The target is an E3 ubiquitin-protein ligase from Clupeocephala.

Target sequence: MGSEQSKEKMYCTRYLNGNGPPSLADQAENGTSGHQINSKIVNGNQPDDGQMSITHLTRNVEGYPDCDTIQINFEFDDGIQTDKHPNPGQKYYGLKTVAFVPLNHQGTKVYRLLEIAFNHKLLFTVATTSTGEERVTFADIPLKTKESGGHDSFSYPDPNYLKTVKKILKSKGIE

Starting minibinder sequence: MRYNVRVTRISPDGREVTDNGEKDPRTDPYLMSLLTQLARHDPEAAALIRSGEPVSLSATIEDDEDDGDRYEIHIERLPQ

Here is the predicted structure of the unmutated complex.
């Protein structure tokens, strides 16, 4: 039915004019911080010059028919390997690629965690490819780079991806 | 187009401000998702926000992963 799809429902009550929560301008208090403590996250070796941005897609990825999609854009220029990389002093080629998450509650949570991972240099690395090319490549945090197609680790549908990637990120201290 | 947004999550463990400040839905995925969902579930509130009225909500979001935490959401479109 829909139990194997990620179903999301939002229930809202608006406050009418009066004694409801005030506008942002009228609030005098920030709430108590129960914020997740980012304990020590061990940074990876992703190049520092990478850029991450988003695009709102008004279409779904396969498996999430009830919501739009966040396209995450990644861009790395060519560069020079450092002591953190396999061949310090050697050039590497950059990468321009995308990943996708559904624009729903769990997808936006995963996006936030991926952003933290990106800022801690954990989403990408520099490696020698099978053809001998030294370049920016995906690290060990799985990304979905295809909206559909179904059969590989880069494609939707994958009903367990959001849960799995959250678990992997949590094992790296990202939650 | 920019908004002042404050989101407070209310759980049994307490209250946590999870978003606060000036946000742009073209670059902030929570605001992007919130406005999209609000247009579907409460189109009157979405219209008020578009007209510049401040809107305050109490919301519960249910899915397979979450126990249905509650949120207080304050949103006001900024002029200009």

All structures and binding outcomes described here are computed predictions, not measurements.

The first design gives the binder tyrosine in place of Glu62 and glycine in place of Glu65. The modelled interaction gets much weaker than for the starting sequence, which serves as the reference until improved upon. Glu62, in strand 3, originally pairs backbones with target Lys9, while loop residue Glu65 forms a salt bridge to target Lys166. No reliable pose emerges to show what replaces these contacts.

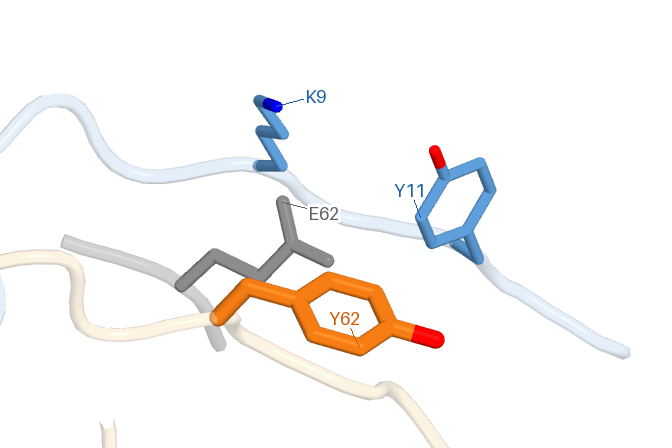
Tyrosine (orange) in place of Glu62 (gray), with target Lys9 and Tyr11 (blue). Each close-up shows one of several predicted models, with close polar atoms joined by dashes; only those that persist from model to model count as bonds in the text.

Lysine in place of Glu65, with leucine in place of Glu72 in strand 4, is predicted to impair binding greatly. Reversing the charge beside target Lys166 could be costly, but Glu72, which skims target Tyr15, also changes, and the pose is too uncertain to assign a cause.

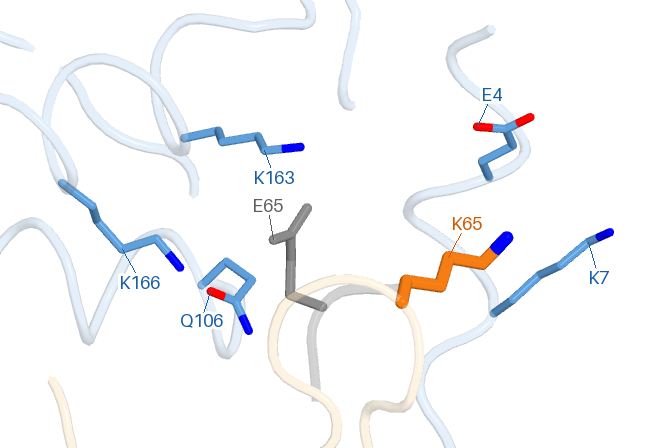
Lysine in place of Glu65, with target Gln106, Lys163 and Lys166.

With glutamate in place of Arg6 and phenylalanine in place of Ser56, predicted binding is about the same, and neither is kept. Position 6, in strand 1, loses its hydrogen bond to target Gln27, while the new ring on strand 3 meets target Gly20, Pro21 and Leu24. Loss and gain may cancel.

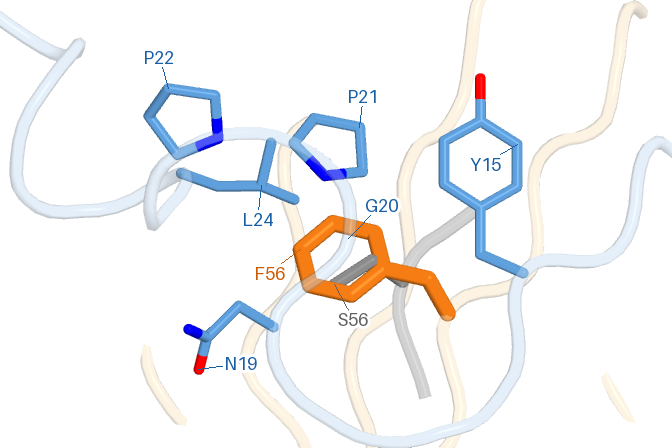
Phenylalanine in place of Ser56, with target Tyr15, Gly20, Pro21 and Leu24.

The next design has phenylalanine in place of Arg6, alanine in place of Pro29, and lysine in place of both Ala45 and Glu62. The modelled interaction weakens, with no dependable pose. Alanine may cover target Ile54, Ile70 and Tyr111 less well than Pro29 in helix 1 does, and Lys45 may repel target Arg14.

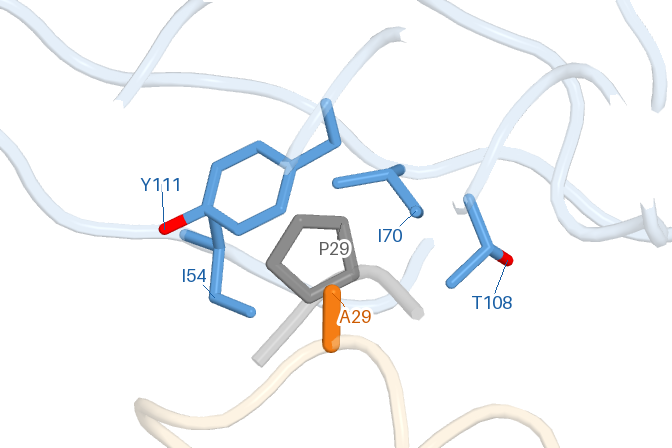
Alanine in place of Pro29, with target Ile54, Ile70 and Tyr111.

Phenylalanine in place of Ser33 and leucine in place of Gln37, both in helix 1, make the modelled interaction much stronger, and this design becomes the reference. Where serine touches only target Leu103, the ring also reaches Glu8, Asn104, His105 and Thr108. Leu37 rests against target Met10, which glutamine only grazes, and binder Leu38 and Ala59 join it. Burying more nonpolar surface probably explains the pair's gain.

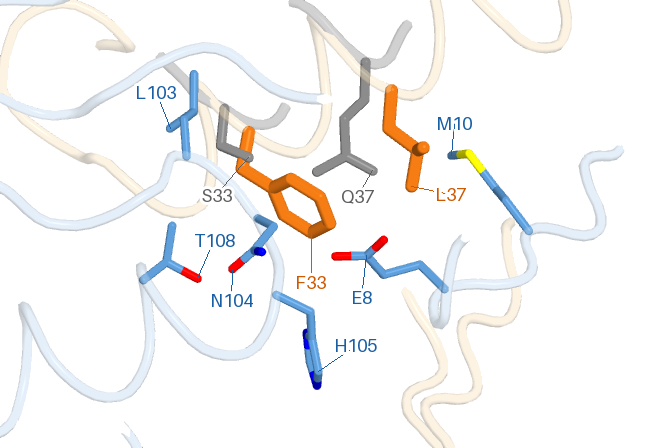
Phenylalanine in place of Ser33 and leucine in place of Gln37, with target Met10, Leu103, His105 and Thr108.

Alanine in place of Asn20, glutamate in place of both Arg26 and Asp66, and glutamine in place of Glu76 leave predicted binding essentially unchanged and are not retained. Glu66 preserves the salt bridge to target Lys109. Position 20 releases target Ser33 and position 76 releases target Ser23 and Leu24, suggesting that these contacts are dispensable or offset elsewhere.

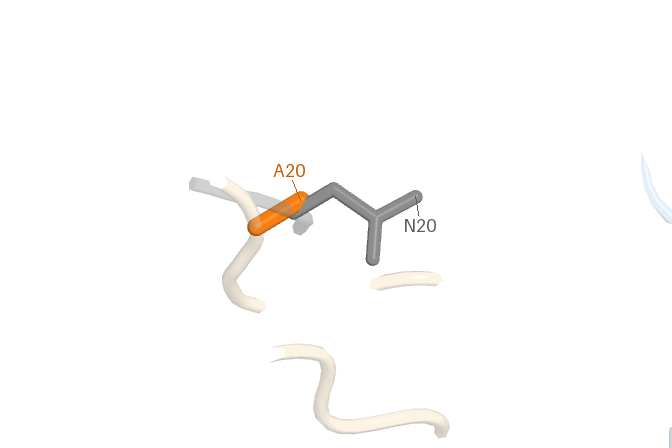
Alanine in place of Asn20, with the old binder laid onto the new pose and no target residue close enough to draw.

Threonine in place of Asn20 and glutamine in place of Leu57 are predicted to impair binding. The hydrogen bond from strand 2 to target Ser33 disappears, and Gln57 only brushes target Arg14, against which leucine sits. Since the previous design tolerates losing that bond, the polar side chain on strand 3 is the likelier cause.

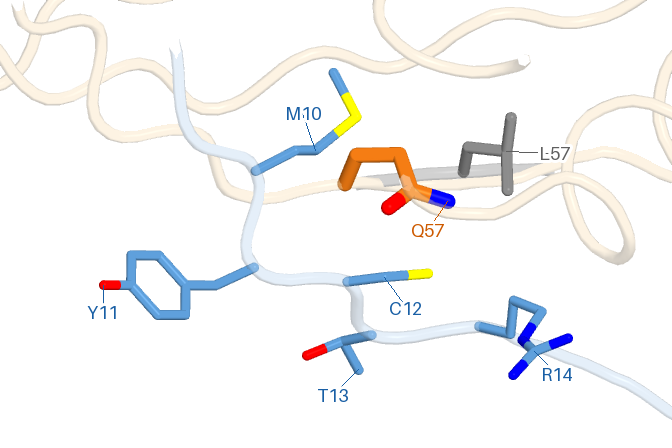
Glutamine in place of Leu57, with target Cys12, Thr13 and Arg14 and the old binder laid onto the new pose.

With tryptophan in place of Pro29 and methionine in place of Leu38, the modelled interaction becomes far weaker. Tryptophan may be too large for proline's site by target Ile54, Ile70 and Tyr111, and methionine may disturb the contact with target Met10. Without a credible pose, both ideas remain conjecture.

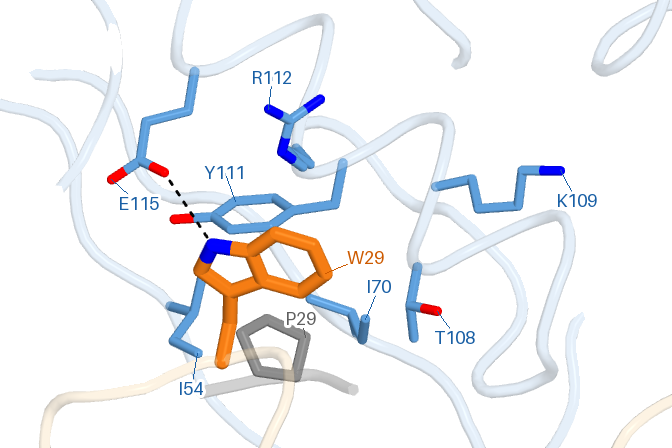
Tryptophan in place of Pro29, with target Ile54, Ile70 and Tyr111.

Glutamate in place of Asp19, together with phenylalanine in place of each of Val55, Ile61 and His74, is predicted to improve binding, and all four enter the reference. The longer Glu19 forms a salt bridge to target Arg112, and Phe61 adds target His105 to isoleucine's contact with Met10. Phe74 stays against target Leu24, whereas position 55 leaves target Leu16. Binder Asp64 also extends the backbone pairing to target Lys7. No single replacement can be credited.

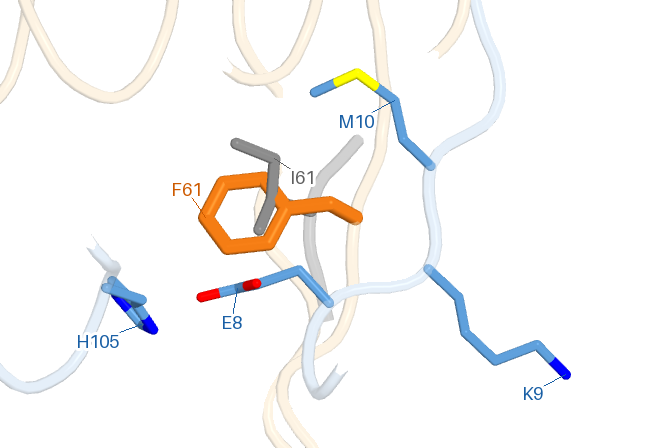
Phenylalanine in place of Ile61, with target Met10 and His105.

Arginine in place of Glu53 and lysine in place of Glu65, both in loops, make little difference to predicted binding, so the reference stands. Position 53 has no lasting contact either way, while Lys65 stays by target Gln106 and gains a salt bridge to target Glu4. Lysine at 65 thus appears tolerable in this setting.

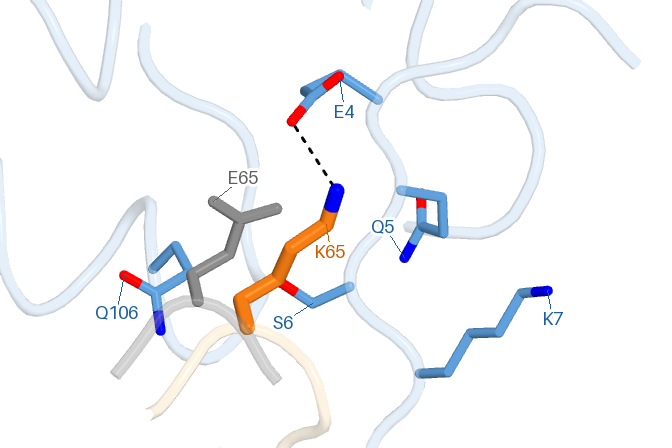
Lysine in place of Glu65, with target Glu4, Ser6 and Gln106.

Leucine in place of both Glu44 and Tyr71 weakens the modelled interaction sharply. Helix 2 loses its salt bridge to target Arg14, and strand 4 loses its aromatic contact with target His105. Neither leucine finds a stable partner, plausibly for lack of charge and reach.

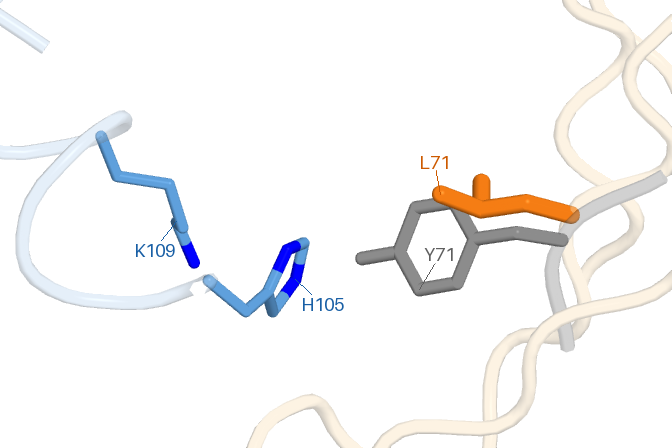
Leucine in place of Tyr71, with target His105 and Lys109.

A design with tyrosine in place of Leu37 and threonine in place of Leu57 is predicted to impair binding. Tyr37 keeps target Met10 but loses Glu8, and the smaller Thr57 meets target Cys12 instead of Arg14. The binder shifts and its Pro29 parts from target Ile70, suggesting a poorer overall fit.

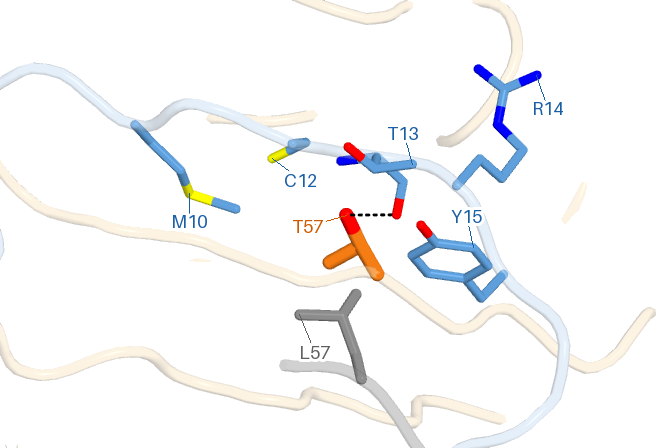
Threonine in place of Leu57, with target Cys12 and Arg14.

With isoleucine in place of Met32 and threonine in place of Glu62, the modelled interaction gets stronger, giving a new reference. Ile32 retains methionine's contacts with target His56 and Leu103. Thr62 keeps the backbone pairing with target Lys9 and adds contact with Tyr11, while binder Asp64 gains a salt bridge to that lysine. Threonine's preference for strands may help, although its effect is not isolated.

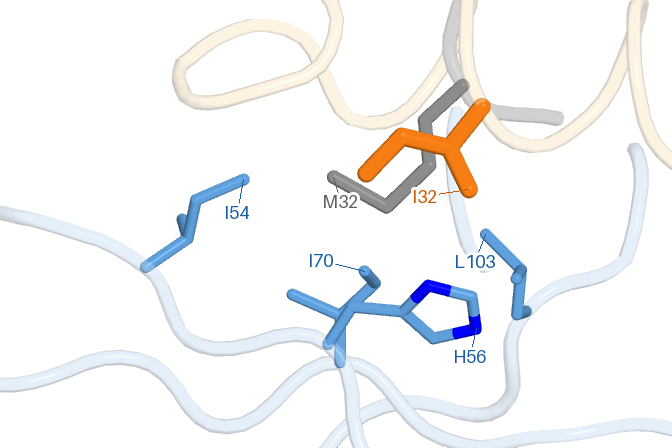
Isoleucine in place of Met32, with target His56 and Leu103.

Threonine in place of Arg6 and tyrosine in place of Asp63 are predicted to impair binding severely. Position 6 loses its hydrogen bond to target Gln27, and position 63, ending strand 3, loses those to target His105 and Gln106. Tyrosine lies against target Glu8 and His105 and removes a like-charge pairing, apparently without making up the loss.

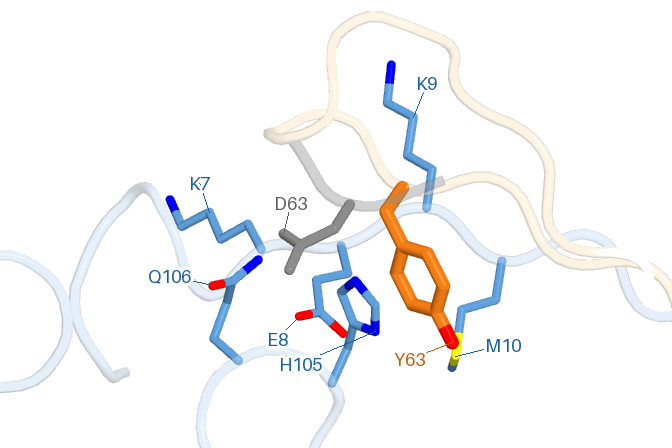
Tyrosine in place of Asp63, with target Glu8, His105 and Gln106.

Phenylalanine in place of Pro29 and tyrosine in place of Phe33 leave the modelled interaction much weaker. Phe29 trades target Ile54 for Val101, Leu103 and Thr108, and Tyr33 hydrogen-bonds to target Glu8. However, binder Glu44, Ala45 and Leu48 lose target Tyr15, so the added bulk may unseat helix 2.

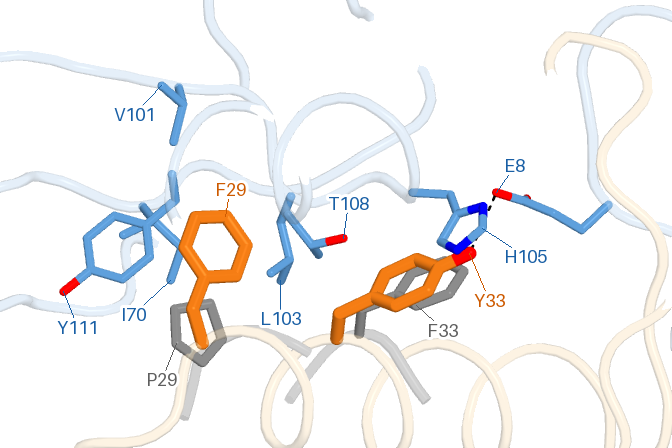
Phenylalanine in place of Pro29 and tyrosine in place of Phe33, with target Glu8, Ile70, Leu103 and Tyr111.

Histidine in place of Asn4 and phenylalanine in place of Leu57 weaken the modelled interaction. His4, in strand 1, adds hydrogen bonds to the backbone of target Leu24 and Ala25, but position 57 switches from target Tyr15 to Arg14. Binder Asp42 and Glu44 also lose Tyr15, which may outweigh the new bonds.

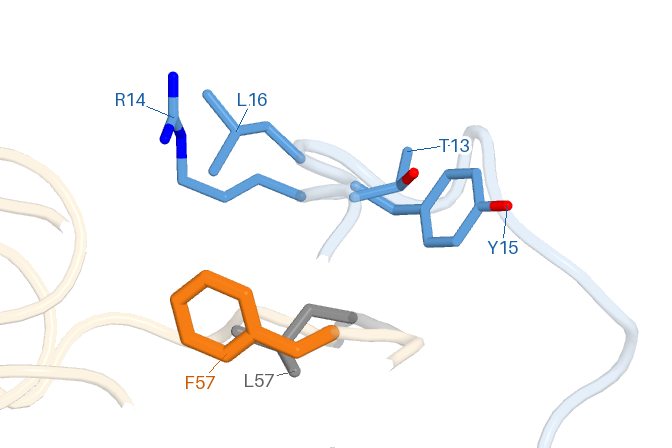
Phenylalanine in place of Leu57, with target Arg14 and Tyr15.

Histidine in place of Phe33 and isoleucine in place of Leu38 are predicted to impair binding greatly. His33 hydrogen-bonds to target Glu8 and the His105 backbone, and position 38 still touches target Met10, while binder Asp42 and Glu44 move from target Tyr15 to Arg14. As with tyrosine, a more polar ring may suit position 33 poorly, though isoleucine could contribute.

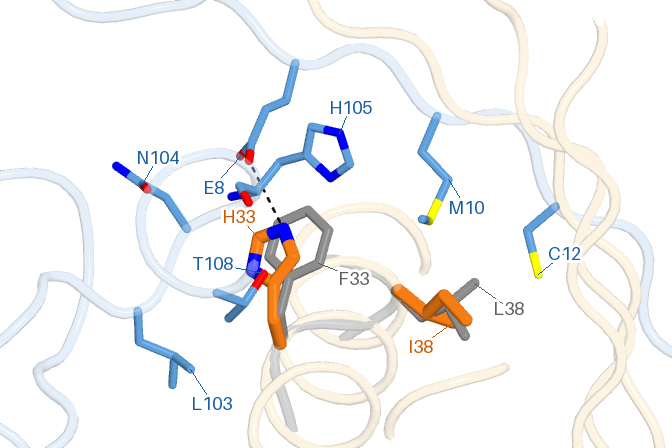
Histidine in place of Phe33 and isoleucine in place of Leu38, with target Glu8, Met10 and His105.

The best design overall, with a much stronger modelled interaction than the start, carries Glu19, Ile32, Phe33, Leu37, Phe55, Phe61, Thr62 and Phe74.

Final sequence: MRYNVRVTRISPDGREVTENGEKDPRTDPYLIFLLTLLARHDPEAAALIRSGEPFSLSATFTDDEDDGDRYEIFIERLPQ

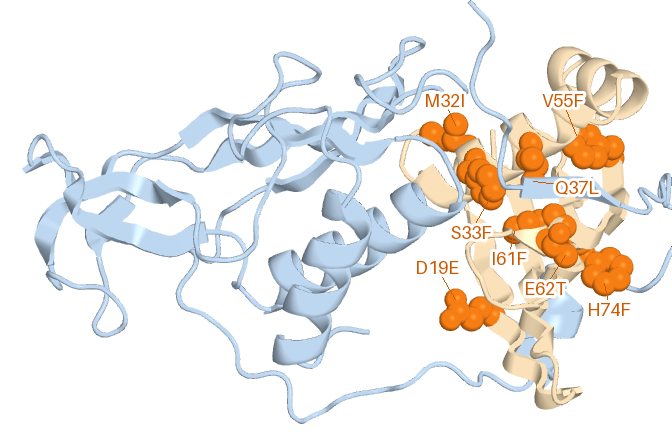
The final complex, with the target pale blue, the binder pale orange and side chains that differ from the start as orange spheres.

For this target, the predictions favor a binder whose residues 56 to 64 pair backbones with the target between Lys7 and Leu16, supported by nonpolar side chains. These include Pro29 against target Ile54, Ile70 and Tyr111, Ile32 against target His56 and Leu103, Phe33 beside target His105, and Leu37, Leu38 and Phe61 around target Met10. They also favor keeping Glu44 and Leu57 near target Arg14 and Tyr15, aromatic Tyr71 at target His105, and hydrogen-bonding Asp63 at target His105 and Gln106.

The predictions argue against alanine or large rings at binder position 29, more polar rings at 33, and polar or aromatic residues at 57, even where new contacts form. Because every design combines replacements, these preferences for individual positions remain inferences.